Q: What surface of the target does this binder cover? The target is a DUF3887 domain-containing protein from Frateuria, and the design is a 64-residue minibinder.

Target: MRTSTLLALSLACIASGPGHASALGDQCLALAPKFTEAFVSGDYAGAHRELDGFARAMASPESLKSDWADMNREFGAYVSHGKPVVFQDDGRDAFIRTPMTFARRTVTVQVVCSRDTHGRIGSLAFL

Starting binder: MSLFLVAVRHNPRAYLEYVVDGVRRVVRASDVSEDDVRRLPDGRVEYRHDGRWREIVKLHVRPQ

A: It covers a strand edge and the neighbouring helices. The binder's first strand pairs with the backbone of target L124 and F126, while several of its other strands and loops lie over a hydrophobic helical patch at target F54, A57 and M58. All structures and changes in binding described here are predicted, not measured.

Q: The first mutant has L16→F and R38→E. In the binder's second strand, L16 rests on target F54 and M58; in the fourth, R38 grazes target A57. Is binding gained or reduced?

A: Greatly reduced, in the prediction, so the start remains the running best. No reliable bound arrangement emerges. The ring may crowd the patch, or the charge reversal may hurt, but the swaps can't be separated.

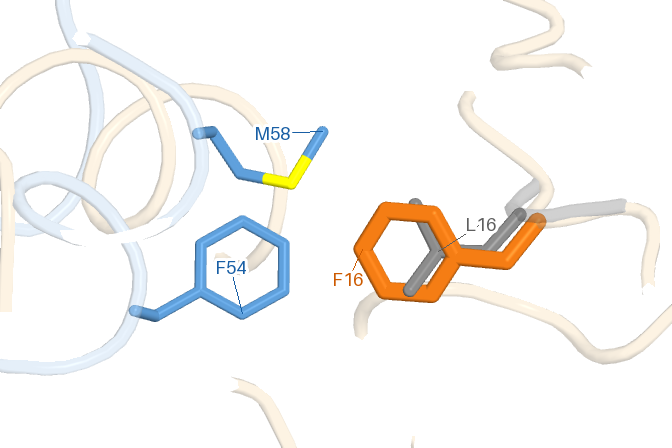
L16→F overlaid on the earlier pose near target F54 and M58, with the old side chain gray, the new one orange and target residues blue. In every panel, a dashed line is a polar contact in that particular model; the description keeps to bonds found in a majority of the models.

Q: Are S2→R and V8→Q likely to harm binding? Both are loop positions, with S2 just reaching target L127 and V8 brushing target S123.

A: No, they're predicted to be beneficial, and both enter the running best. R2 forms a salt bridge with target E74, and Q8 hydrogen-bonds to the backbone of target L124, though binder L3 leaves target F75. Either new polar contact could contribute.

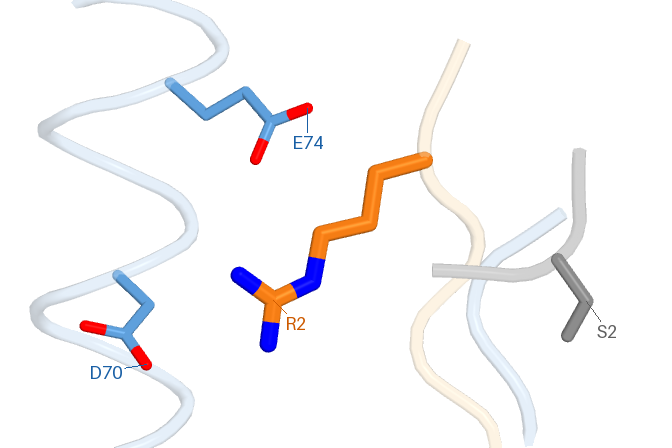
S2→R near target D70 and E74, with the old binder overlaid on the new pose.

Q: Any binding benefit from Q8→D, replacing the amide that bonds to target L124?

A: None. It's a predicted liability, so Q8 stays. D8 only skims target F54, G122 and S123. Binder R9 gains a salt bridge to target D52, but R2 loses its bridge and V6 loses its packing against target F126. Aspartate is shorter and its side chain can't donate a hydrogen bond, which may explain the poorer fit.

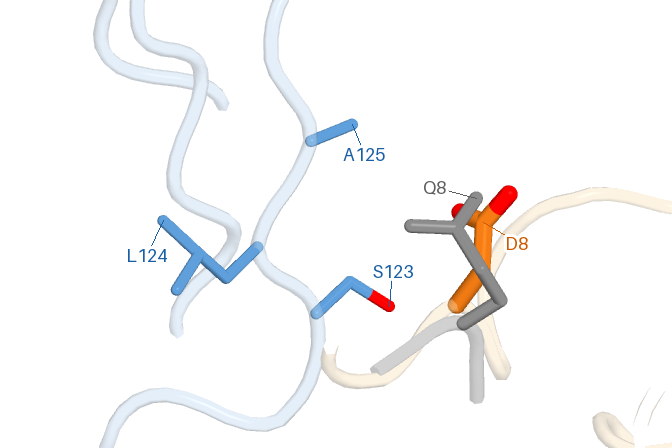
Q8→D beside target S123, L124 and A125.

Q: L59, in the binder's seventh strand, lies against target M58. Is the L59→H mutant going to bind the target worse?

A: No, it's expected to bind better, and becomes the running best. H59 touches target F54 as well as M58, perhaps because a flat ring spans them well. Elsewhere, binder A7 reaches M58 and R9 hydrogen-bonds to target S114, while binder E34 comes away from F54.

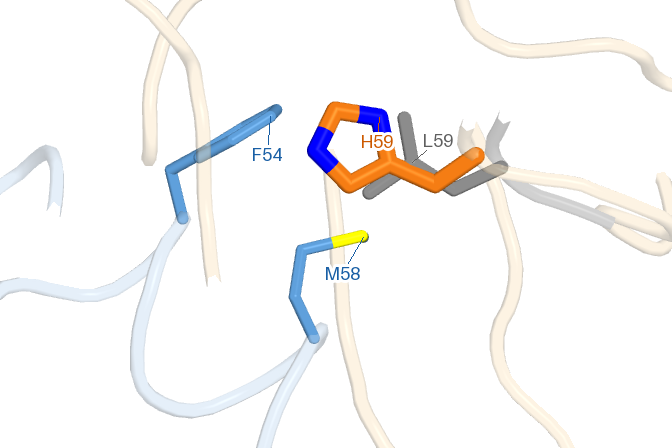
L59→H beside target F54 and M58.

Q: Binder L3, in the opening loop, now leans on target L127. Is binding gained or reduced with L3→H?

A: Neither; predicted binding is about unchanged, and L3 stays. Histidine lies against L127 too, suggesting that this contact doesn't depend on leucine's particular shape.

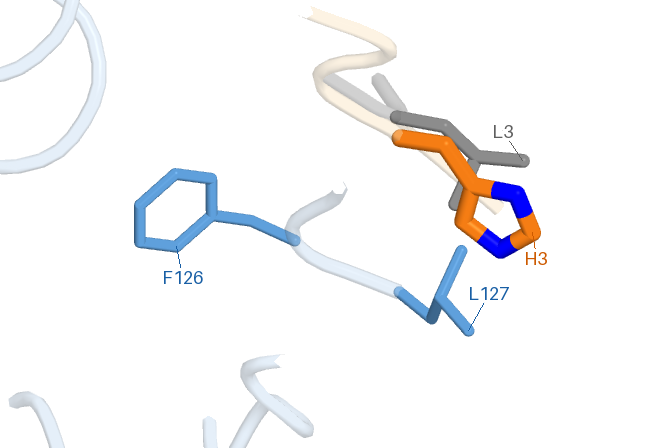
L3→H beside target F126 and L127.

Q: Is V32→D with R38→H likely to be harmful? Binder V32 meets target F54 from a loop, and R38 has only its glancing contact with A57.

A: Yes, likely very harmful, and neither is kept. The mutant can't be placed on the target with confidence. A carboxylate against a hydrophobic ring is a plausible cause, but both mutants that replace R38 fare badly, so that swap can't be cleared.

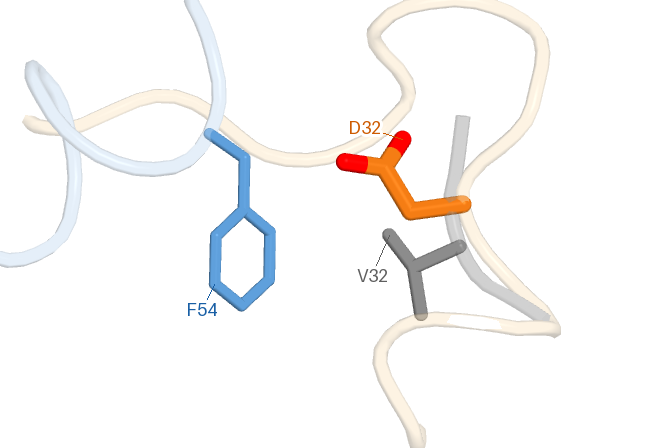
V32→D overlaid on the earlier pose beside target F54.

Q: V45, in the binder's fifth strand, sits against target A57. Any benefit from V45→Y?

A: None. It's a large computed liability, and valine stays. There is no trustworthy complex to inspect, but tyrosine is probably too bulky for the space against the target's helix.

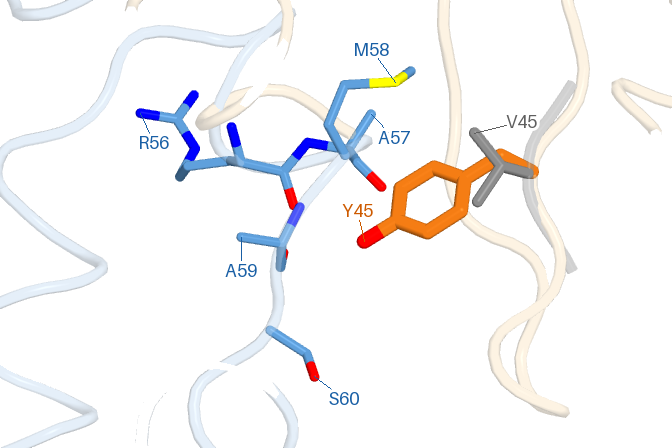
V45→Y overlaid on the earlier pose beside target R56 through S60.

Q: Binder V6, in the first strand, pairs backbones with target L124 and nestles against L124 and F126. Will the V6→F mutant bind worse?

A: Yes, worse as modelled, so it's dropped. F6 keeps those contacts and adds target L64 and D67, while binder A7 picks up target F54. The contacts don't explain the loss, though fitting a large ring here might strain the paired strands.

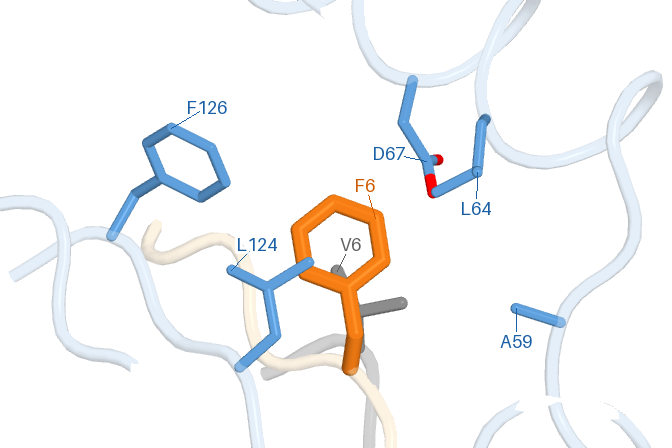
V6→F among target L64, D67, L124 and F126.

Q: Is binding gained or reduced with L5→Y plus R9→K? First-strand L5 lightly touches target L124, A125 and L127. Loop residue R9 rests on target F54, forms a salt bridge with D116, and hydrogen-bonds to S114 and, through its backbone, S123.

A: Neither; the prediction hardly moves, and the running best stands. Y5 settles on A125 and L127. K9 keeps F54 and S123 but gives up S114 and D116. Binder H10 also loses S114, while binder E34 and V37 gain target F54 and M58, respectively. Added packing may offset the lost polar bonds.

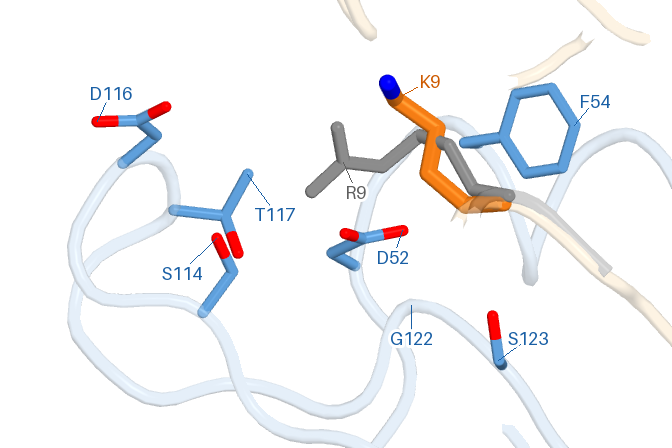
R9→K near target F54, S114, D116 and S123.

Q: Binder R2 now has salt bridges to target D70 and E74, while third-strand V26 has no lasting target contact. Is R2→S with V26→T likely to be harmful?

A: No, likely neutral, and the pair isn't adopted. Neither new residue holds on to the target, and binder R39 gains a bond to the backbone of target A59. The salt bridges look dispensable, possibly because water competes for such charges, though compensation by T26 isn't excluded.

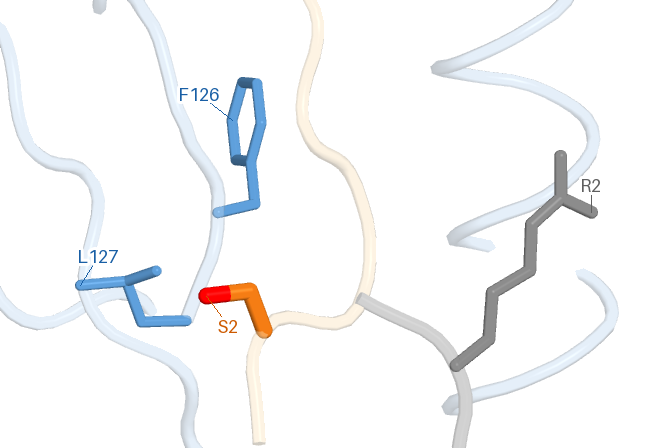
R2→S near target F126 and L127, with the old binder overlaid on the new pose.

Q: Any benefit from F4→Y with R39→K? First-strand F4 lies among target D67, D70, M71, F75 and F126, pairing backbones with F126. Fourth-strand R39 touches target A57 and S60 and bonds to the A57 backbone.

A: None. The pair is a severe predicted liability and is discarded. Y4 retains the same contacts, and K39 bonds to the backbone of target R56, A57 and A59 but leaves S60. Binder A7 loses target M58 and V37 loses A57, while binder E34 gains target D52. Burying a hydroxyl could be costly, or lysine could seat the binder less well; neither swap is isolated.

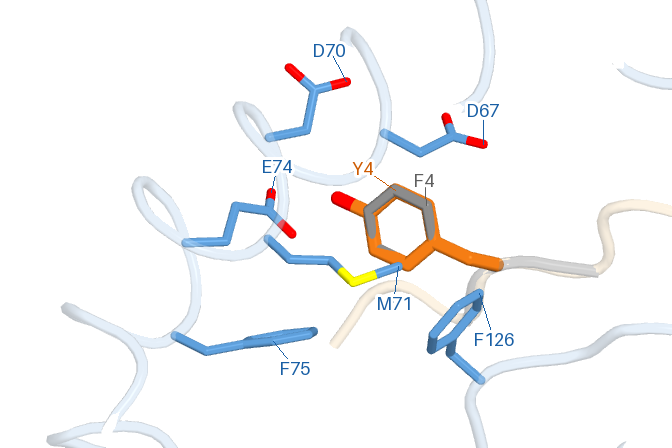
F4→Y among target D67, D70, M71, F75 and F126.

Q: What about R39→W alone, replacing the arginine that lies along target A57 and S60? Is that mutant going to bind worse?

A: Yes, far worse by prediction, so R39 stays. No convincing docked structure results. Tryptophan's rigid bulk probably can't follow the target's backbone as a slender, flexible hydrogen-bond donor can.

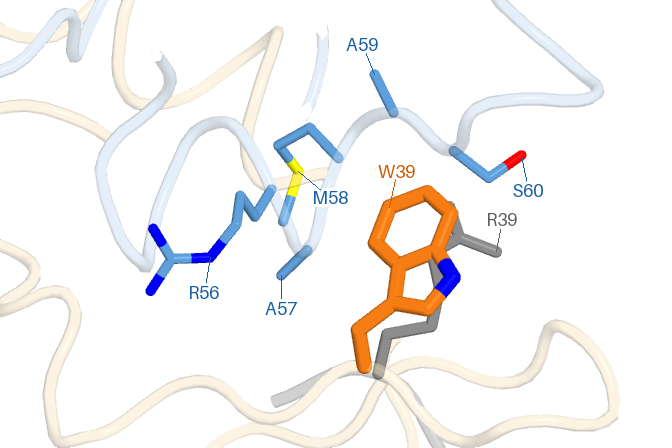
R39→W overlaid on the earlier pose beside target R56 through S60.

Q: Back at binder V6, which holds target L124 and F126, is binding gained or reduced with V6→G?

A: Computed binding is reduced, and valine remains. G6 makes no persistent contact, even through its backbone. Binder R2 also loses target E74, although A7 gains target F54 and R9 bridges to target D52. Glycine likely loosens the strand. Since phenylalanine also does worse, the site seems to suit a medium-sized, strand-favoring residue.

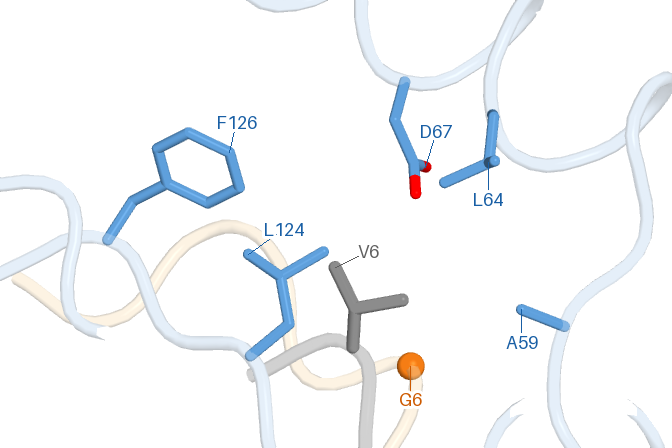
V6→G among target L64, D67, L124 and F126.

Q: Y47, in the binder's fifth strand, has no regular contact with the target. Is Y47→R likely to be harmful?

A: No, likely neutral, and the running best is unchanged. R47 doesn't engage the target either, which may be why it matters little. Binder R9 loses target S114 and V32 loses target F54, without evident cost.

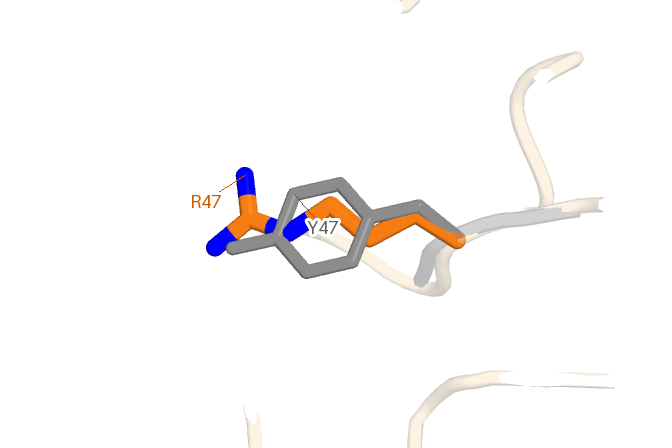
Y47→R, with no target residue near enough to draw.

Q: Any benefit from R9→K paired with I56→V? R9 contacts target F54, S114, D116 and S123, and binder loop residue I56 only brushes target M58.

A: Yes, a predicted benefit, and both join the running best. K9 again keeps just F54 and S123, V56 has no stable target contact, and binder R39 adds a bond to the backbone of target A59. These contacts don't clearly explain the gain. Because K9 with Y5 is neutral, lysine can't simply take the credit.

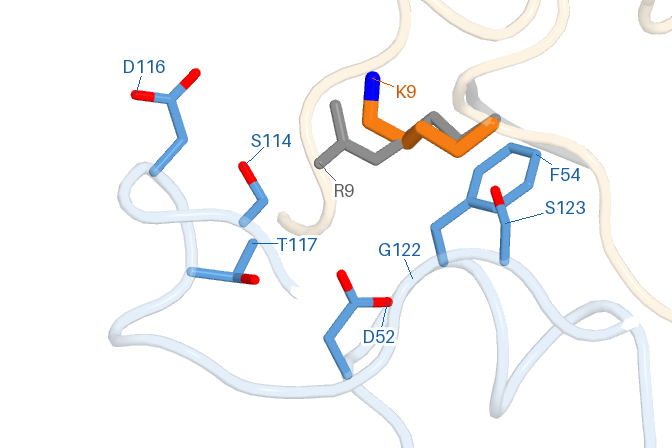
R9→K beside target D52, F54, S114, D116 and S123.

Q: Binder Q8 now makes only light contact with target F54, S123, L124 and A125. Is the Q8→Y mutant going to bind worse?

A: Yes, it's modelled as far worse, so Q8 stays. Y8 merely grazes F54 and S123. Binder R39 comes to rest on target A59 but loses its bonds to the M58 and A59 backbone. The ring may disturb the loop and shift the binder, so even a lightly engaged position can be sensitive.

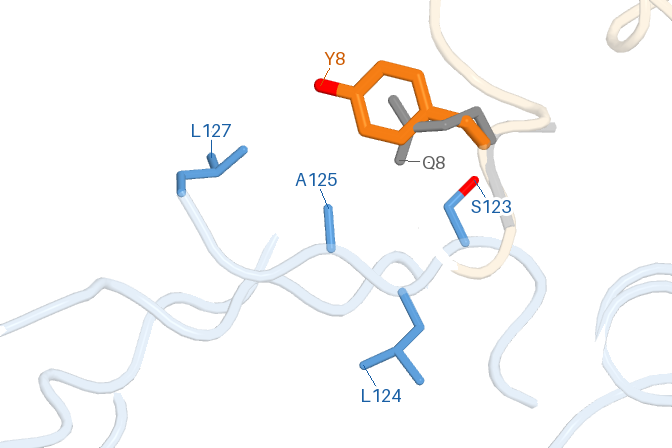
Q8→Y beside target S123, L124, A125 and L127.

Q: Which design is best overall?

A: The one carrying S2→R, V8→Q, R9→K, I56→V and L59→H. It's predicted to bind far better than the start, with a confidently modelled interface.

Final binder: MRLFLVAQKHNPRAYLEYVVDGVRRVVRASDVSEDDVRRLPDGRVEYRHDGRWREVVKHHVRPQ

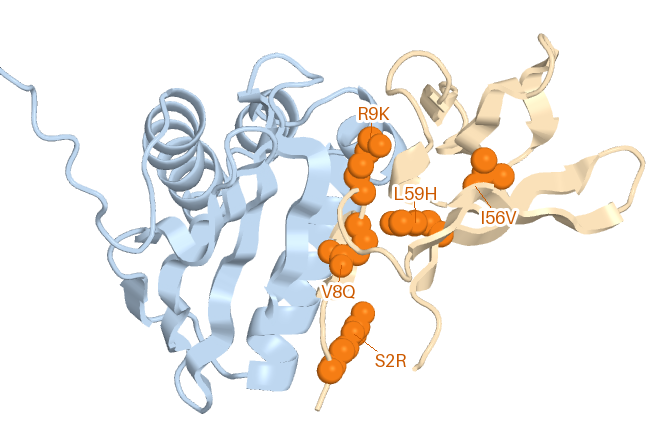
The final complex, with the target pale blue, the binder pale orange and side chains that differ from the start as orange spheres.

Q: So what does this target want from a binder?

A: The predictions favor a first strand paired with target L124 and F126, with phenylalanine at binder position 4 and a compact, branched valine at 6. In the following loop, glutamine does best of the residues tried at 8, and either lysine or arginine serves at 9. Binder H10 bonds to target D93 and S123, though no swap tests it.

Over target F54, A57 and M58, they favor modest hydrophobic side chains, as at binder L16, V32, V37 and V45, plus histidine at 59, the only improvement traced to a single swap. Arginine at 39 supplies hydrogen bonds to the target's backbone alongside that patch. Binder positions 2, 3, 5 and 47 look more forgiving.

They disfavor large aromatics at 6, 8, 39 and 45, glycine at 6 and aspartate at 8. Binder Y4, F16, D32, K39 and replacements for R38 are suspect too, but only on the evidence of paired swaps.